The target is a polyketide cyclase from Sulfuriferula.

Target sequence: MDWSHIIIPEIPVAAILQHCTLANLPRLCTDVYHVEDIVADGSTARTECLWGVFELECRPIRNGIRYALTSCPNAFQWTVTSRHGETVVHGSINQMTPDPEFAESIAEFLQNFHSGLRQQAHRNDNPPSEP

Starting minibinder sequence: QTVQEVIDEALKKKEKFESILLKNPDGFLEEDSSEYKEAEEMVEKLIKEIRKLRRAARKTKSPKLKKKIRDLIAEIKAVLPQYFELRKEAKKLQ

Predicted structure:
């Protein structure tokens, strides 16, 4: 099962790589409460999130970034990719017909991530004024 | 379990967690302290309460209860980072 959210205009891939990190993930998504034990190359960590404690991975992909809960039995992962004038937040799990409450919680998580990413992109275009 | 009972239980757990945080006025917890162990156990319980509150908000038709639930979720989300900062400080002192 999968979900998608679209951002227009597209976020430059360089900005995605800069801001879509393990360290910044709690700022991007209010359902990620903590990230710790980030390895030196920034590729893996431990997280406390909506569903509990998980091993977390973040790695570059073509035109963006991929996050994965690597210890999740449902293989939850999501990507942020920019091409053709838009940025797509796409998430998936390995179940075709998941429990409806679980599916709804994933939809909320991805909406919260999408909202945080949009706000980050808006800040990049409209940085705070110096008073 | 009624929507109000879900709210009351979540509020009680949030208040207990906050009281644990106040027992360490220097803003850190010593590893192996009873306060540290209580707080660590409560983190997963509080996250579970967020999920219960979201389910209750979807089930109730009352706009007033939905708002009360959303406000309580926001309050819990605001307390969690305070604990994680204290835990980070405590690890530095080990």

All structures and binding effects described here, however plausible, are computed predictions rather than measurements.

Lys59Ile in the binder's helix 2, together with Lys77Leu in helix 3, underperforms the starting design in silico. Position 59 makes no lasting target contact with either side chain. Lys77 hydrogen-bonds to the target's Thr30, forms a salt bridge with Asp31 and rests against Tyr33, whereas leucine keeps only the tyrosine contact. Losing the polar interactions may explain the decline, but the two substitutions are not separated. The starting design remains the reference, the best so far, on which each variant is built.

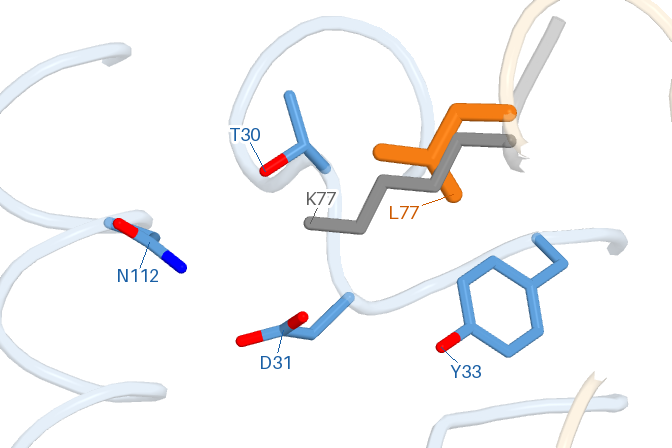
Lys77Leu beside the target's Thr30, Asp31 and Tyr33, with the old side chain gray, the new one orange and target residues blue. The close-ups each come from a single predicted structure, whose polar contacts are dashed; some don't hold up in repeat predictions, and the text doesn't count them.

Lys88Glu, in helix 3, is predicted to be harmless but no improvement, and is not kept. The lysine has no regular partner, while the glutamate touches and hydrogen-bonds to the target's His34. It also brings negative charge near the target's Glu36, and the binder's Lys77 loses its hydrogen bond to the target's Thr30. The gains and costs may cancel.

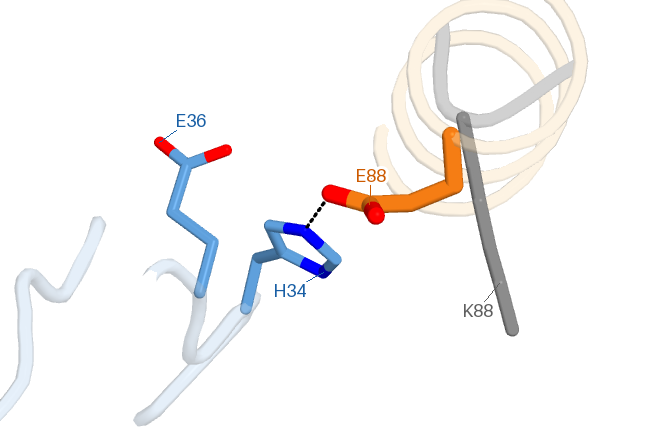
Lys88Glu with the target's His34 and Glu36.

Ile47Lys, in helix 2, is expected to reduce affinity. Isoleucine lies against the target's Tyr33 and Leu50. Lysine keeps the tyrosine contact and adds a salt bridge to the target's Glu48, but no longer meets Leu50. An exposed charge pair, competing with water, is apparently a poor trade for a close nonpolar fit.

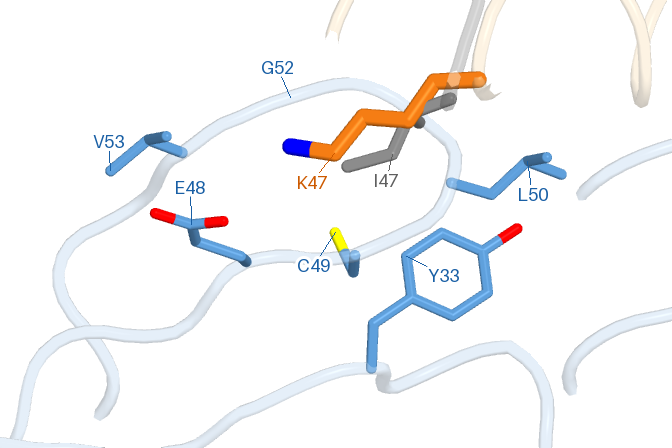
Ile47Lys among the target's Tyr33, Glu48 and Leu50.

Lys77Phe, in helix 3, is far inferior by the score. The variant cannot be placed reliably on the target, so its contacts are unknown. A rigid aromatic ring cannot reproduce the lysine's bonds to the target's Thr30 and Asp31, and may fit badly beside Tyr33. Both hydrophobic replacements at this position have now appeared in weaker-ranking designs.

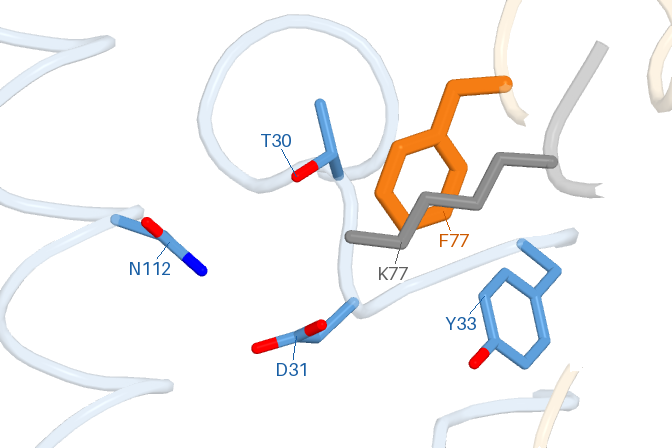
Lys77Phe near the target's Thr30, Asp31 and Tyr33.

With Arg54Leu, in helix 2, expected affinity is essentially unchanged, and the reference stands. Arginine forms salt bridges with the target's Asp31 and Glu108, while leucine settles against Leu50 and Glu108. Elsewhere in the binder, Arg70 takes up a bridge to Glu108 as Arg58 loses one, and Lys77 leans on the target's Thr30. Nonpolar contact and the neighbors' adjustments seem to compensate for the missing charge.

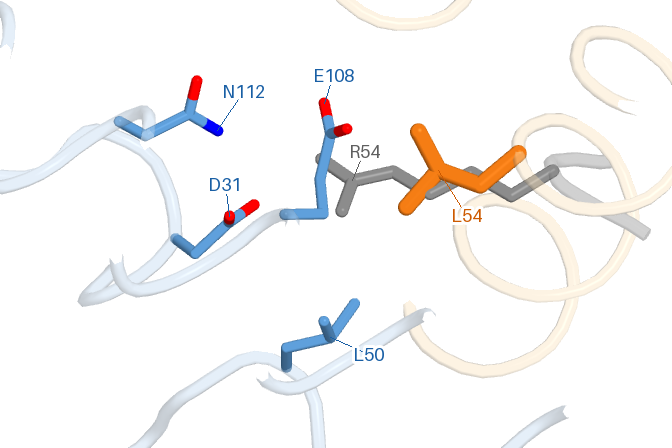
Arg54Leu with the target's Asp31, Leu50 and Glu108.

Arg51Ile, also in helix 2, is predicted to be very harmful. Arginine lies along the target's Leu50 and hydrogen-bonds to its backbone, and the variant yields no trustworthy binding arrangement. Isoleucine has no side-chain donor, so it probably leaves that loop backbone without a partner. Its branching close to the main chain may also be awkward here.

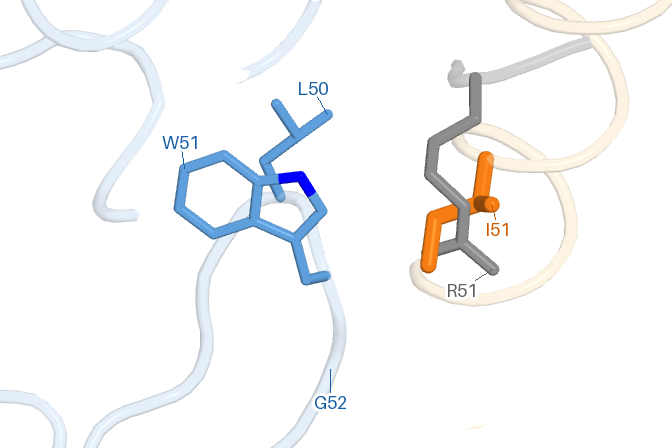
Arg51Ile by the target's Leu50, Trp51 and Gly52.

Arg54His in helix 2, combined with Phe84Leu in helix 3, underperforms severely in silico. No dependable model of the complex emerges. Histidine is shorter than arginine and mostly neutral, so it is ill suited to bridging the target's Asp31 and Glu108. Leucine removes a ring that contacts the target's Tyr33, His34 and Glu48. The earlier tolerance of leucine at 54 casts suspicion on position 84, but either substitution could be responsible.

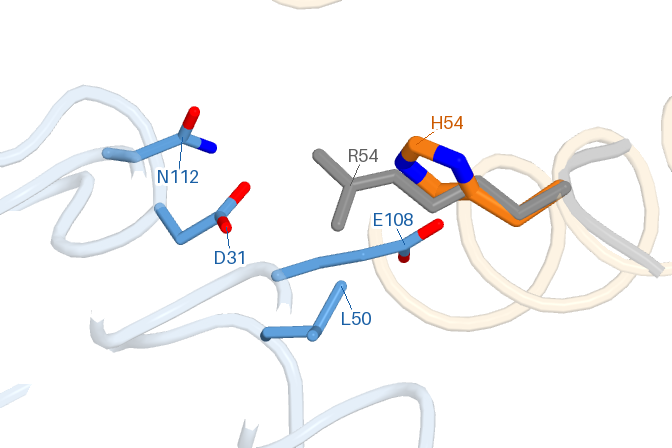
Arg54His laid onto the reference's pose, with the target's Asp31, Leu50 and Glu108.

Arg87Ala, in helix 3, is expected to reduce affinity sharply. Arginine forms salt bridges with the target's Glu36 and Glu48, which alanine's methyl group can neither reach nor neutralize. Without it, the binder's placement becomes uncertain. This pair of acids appears to need its positive partner much more than the pair facing position 54 does.

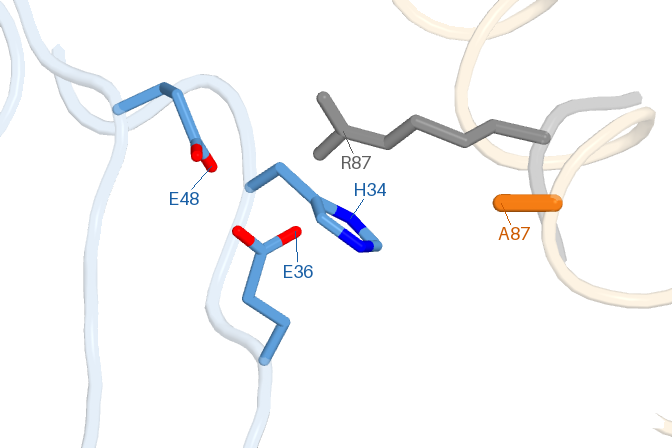
Arg87Ala opposite the target's His34, Glu36 and Glu48.

The helix 2 pair Ile47Tyr and Arg54Asn is inferior to the reference by the score. Tyr47 contacts the target's Tyr33 and Glu48, hydrogen-bonding to the latter, but gives up Leu50. Asn54 only grazes the target's Asp31 and Glu108, where arginine made salt bridges. The binder's Lys77 also loses its bonds to Thr30 and Asp31, and its Phe84 leaves Tyr33. One new hydrogen bond seems insufficient to cover these losses, although the blame cannot be divided.

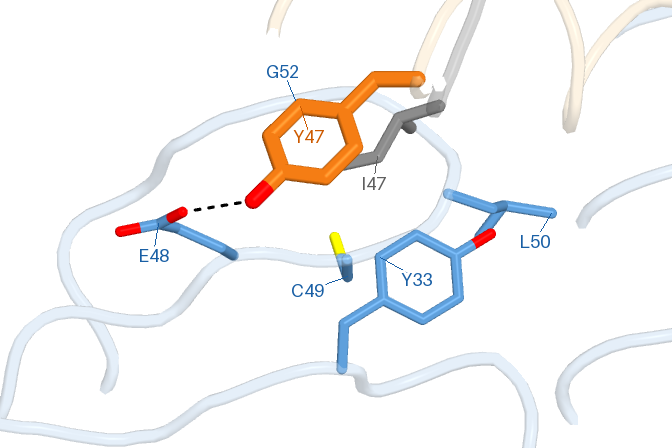
Ile47Tyr with the target's Tyr33, Glu48 and Leu50.

Leu72Val, in helix 3, outperforms the reference in silico and is carried forward. Neither leucine nor valine makes sustained contact with the target, so the contacts do not explain the gain. A smaller side chain might alter how the binder's own helices fit together, but that is conjecture.

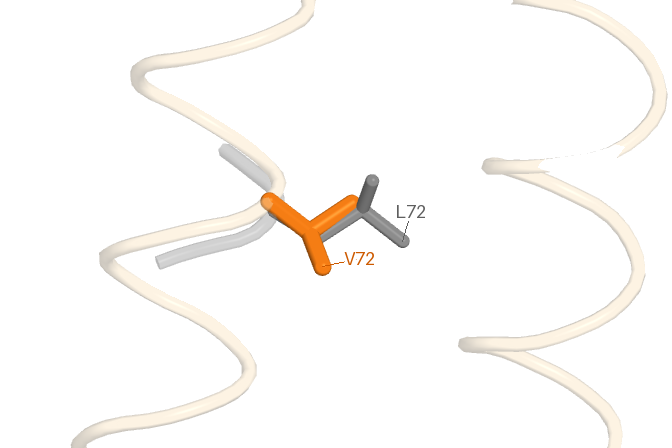
Leu72Val, with no target residue close enough to be drawn.

Phe84Lys, in helix 3, is predicted to be highly harmful, leaving no credible docked structure. Phenylalanine spreads across the target's Tyr33, His34 and Glu48. Lysine might look attractive beside a glutamate, but a thin, charged chain cannot supply the same flat surface. This single substitution suggests that the ring matters, in keeping with the earlier variant containing Phe84Leu.

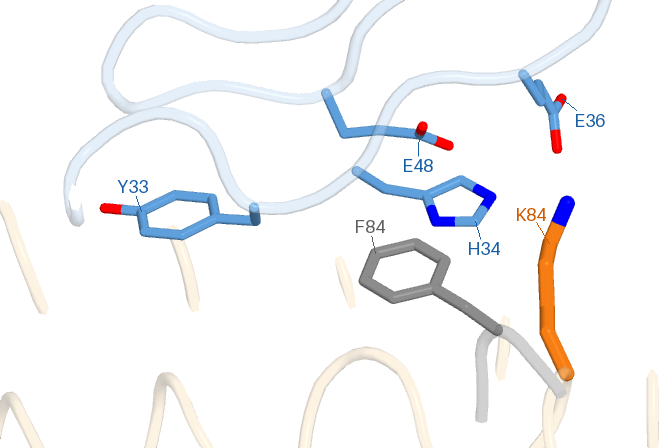
Phe84Lys laid onto the reference's pose, with the target's Tyr33, His34 and Glu48.

Ile50Thr in helix 2 and Lys67Ala in helix 3 are together expected to reduce affinity. Ile50 sits against the target's Tyr33, while the smaller, polar threonine merely brushes Tyr33 and Leu50. Position 67 stays out of regular contact. The binder's Ile47, Arg51 and Arg54 gain contacts with the target's Gly52, Trp51 backbone and Leu50, respectively, and Lys77 loses a hydrogen bond to Thr30. Looser coverage of the tyrosine is a plausible cause, though Lys67Ala may contribute.

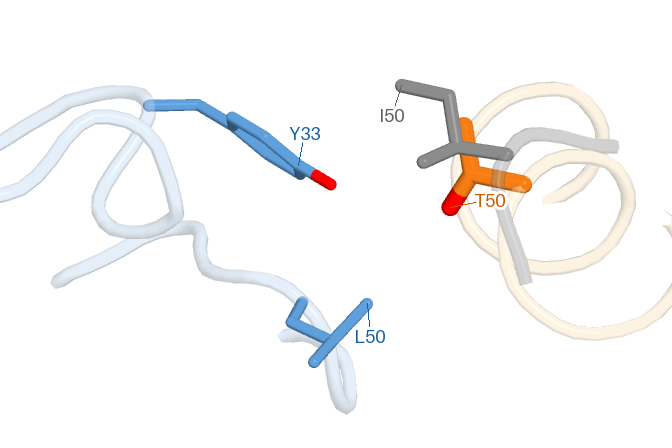
Ile50Thr next to the target's Tyr33 and Leu50.

Leu80His, in helix 3, is greatly inferior by the score. Leucine presses against the target's Tyr33, and with histidine the binding geometry is unresolved. The imidazole ring is rigid and carries nitrogens that need hydrogen-bond partners, which probably makes it a poor substitute for hydrocarbon against the tyrosine.

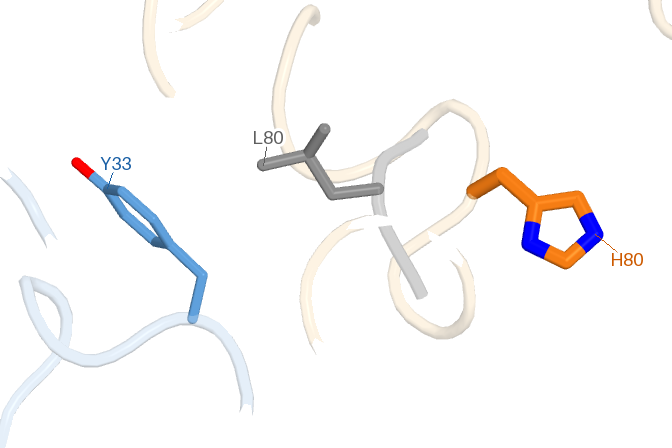
Leu80His laid onto the reference's pose, beside the target's Tyr33.

Arg51Ser, in helix 2, underperforms in silico. Serine preserves a hydrogen bond to the backbone of the target's Leu50 but loses arginine's broader contact with that residue. The binder's Ile47 gains contact with the target's Glu48, while Lys77 loses its bonds to Thr30 and Asp31. The decline is milder than with isoleucine, suggesting that the hydrogen bond does part of the work and arginine's length adds to it.

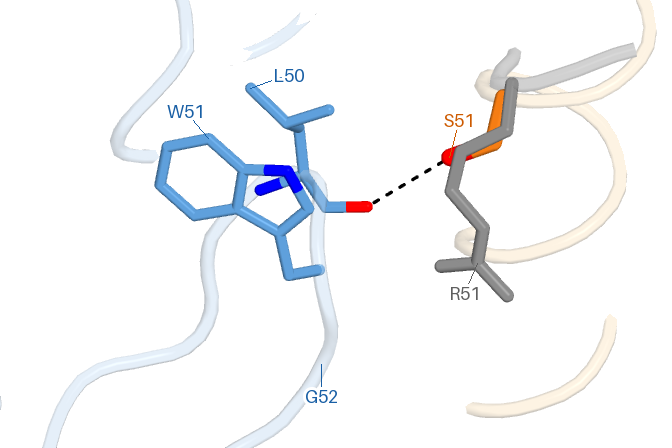
Arg51Ser by the target's Leu50, Trp51 and Gly52.

Arg55Leu in helix 2, paired with Leu80Lys in helix 3, is expected to reduce affinity greatly. No convincing bound arrangement is found. The first substitution removes the positive partner of the target's Glu101, and the second puts a charge where leucine covered the target's Tyr33. The latter echoes the result with histidine, but the importance of Arg55 cannot be judged separately.

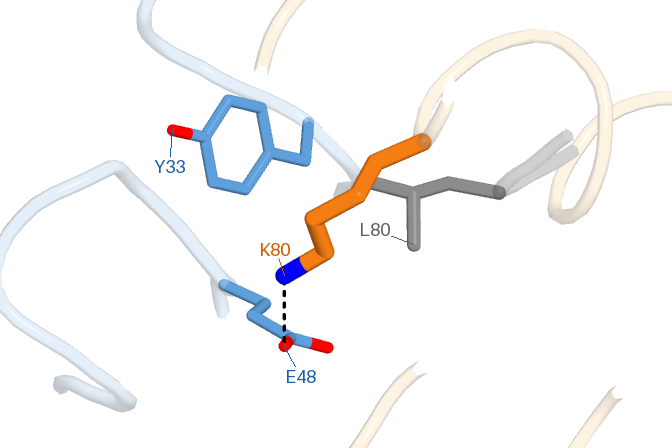
Leu80Lys near the target's Tyr33 and Glu48.

Glu18Leu in helix 1 and Leu80Met in helix 3 are jointly predicted to be helpful, and both join Val72 in the reference. Position 18 has no persistent target contact before or after. Methionine retains the contact with the target's Tyr33 and, unlike histidine or lysine, offers a chain that is both nonpolar and flexible. The binder's Ile47 and Arg54 gain close contact with the target's Glu48 and Glu108, respectively. Meanwhile, Lys77 loses its Asp31 bridge and its bond to the Thr30 side chain, and Phe84 leaves Tyr33, so those particular interactions appear dispensable. Neither substitution can be credited alone.

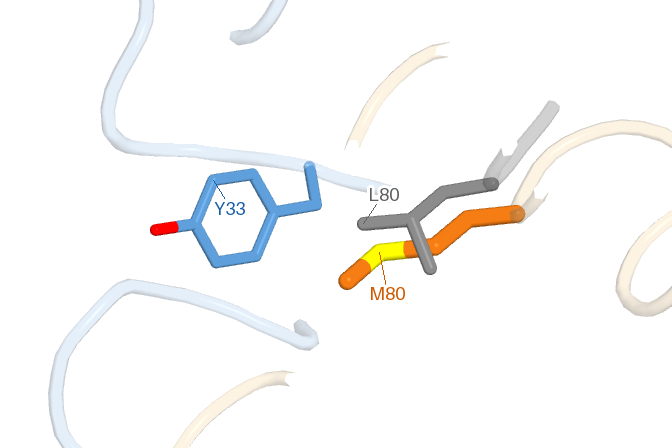
Leu80Met beside the target's Tyr33.

Ile47Ser, in helix 2, is inferior by the score. Isoleucine now touches the target's Tyr33, Glu48 and Leu50. Serine keeps Tyr33 and Leu50 and hydrogen-bonds to the tyrosine, but loses Glu48. The binder's Ile50 shifts from Tyr33 to Leu50, and Lys77 also leaves Tyr33, trading its bond to the Thr30 backbone for other contacts with that residue. Again, a polar interaction at 47 seems unable to replace well-fitted nonpolar bulk.

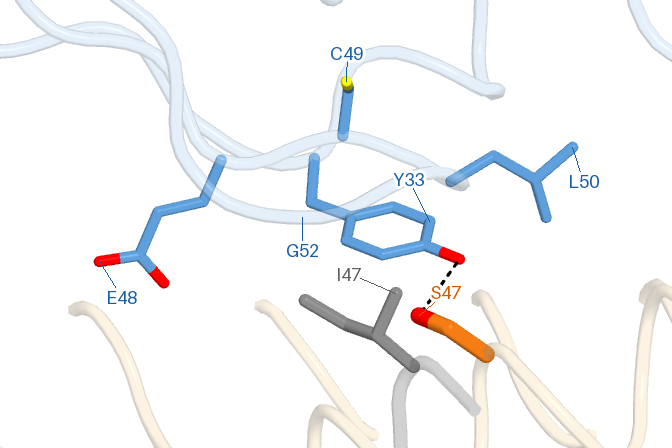
Ile47Ser among the target's Tyr33, Glu48 and Leu50.

Ile47Val with Ile50Val, both in helix 2, is predicted to be harmful. Each side chain loses one carbon. Val47 still meets the target's Tyr33 and Leu50 but not Glu48, and Val50 only skims Tyr33 and Leu50, although the binder's Phe84 regains contact with the tyrosine. Nonpolar character is preserved, so size probably matters at one or both positions.

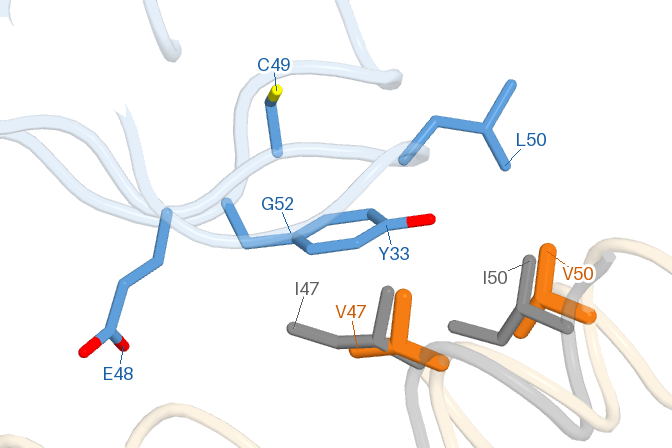
Ile47Val and Ile50Val with the target's Tyr33, Glu48 and Leu50.

Pro81Arg, in helix 3, is expected to enhance affinity and becomes the reference. Neither residue holds a contact with the target. Elsewhere, the binder's Glu40 gains a salt bridge to the target's Arg46, Ile47 reaches Gly52, and Arg54 meets Leu50. Proline lacks a backbone NH and tends to kink helices, so replacing it may let the binder seat itself better. The added positive charge might also suit this acidic surface.

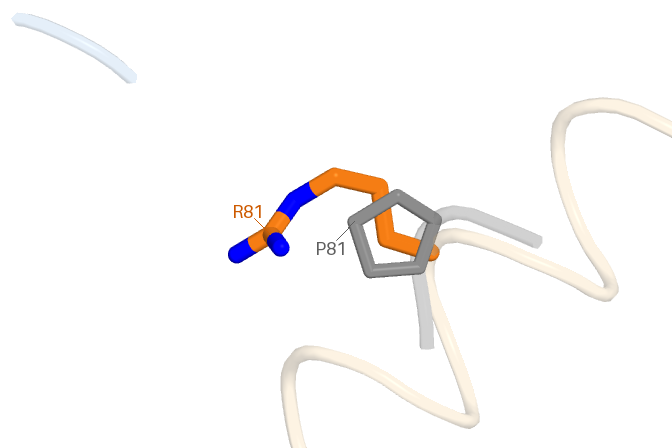
Pro81Arg, with no target residue close enough to be drawn.

The best design overall carries Glu18Leu, Leu72Val, Leu80Met and Pro81Arg. It is far superior to the starting design by the score, and its interface is predicted with confidence.

Final sequence: QTVQEVIDEALKKKEKFLSILLKNPDGFLEEDSSEYKEAEEMVEKLIKEIRKLRRAARKTKSPKLKKKIRDVIAEIKAVMRQYFELRKEAKKLQ

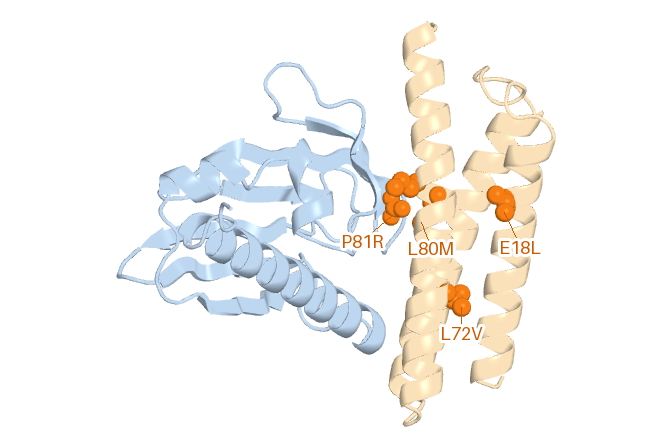
The final complex, with the target pale blue, the binder pale orange and side chains that differ from the start shown as orange spheres.

The predictions favor a binder whose helices 2 and 3 surround the target's Tyr33 with well-fitted nonpolar side chains: isoleucine at 47 and 50, methionine or leucine at 80, and phenylalanine at 84. Ile47 also covers the target's Leu50, whose backbone is best served by a long hydrogen-bond donor, the binder's Arg51. Lysine is preferred at 77, beside the target's Thr30 and Tyr33, even without its salt bridge.

Around this center, the modelled interface pairs positive binder residues with target acids. Arg87, facing Glu36 and Glu48, has the clearest support. Arg54 bridges Asp31 and Glu108, though leucine is tolerated there. Arg55 meets Glu101, Arg58 meets Glu104 and Glu108, and Lys91 meets Glu36 and Asp37, but none of these three is tested alone.

The predictions argue against smaller or polar residues in the nonpolar cluster, hydrophobic replacements at 51 or 77, and removing the charge at 87. They also favor valine at 72 and arginine over proline at 81, two positions that never steadily touch the target.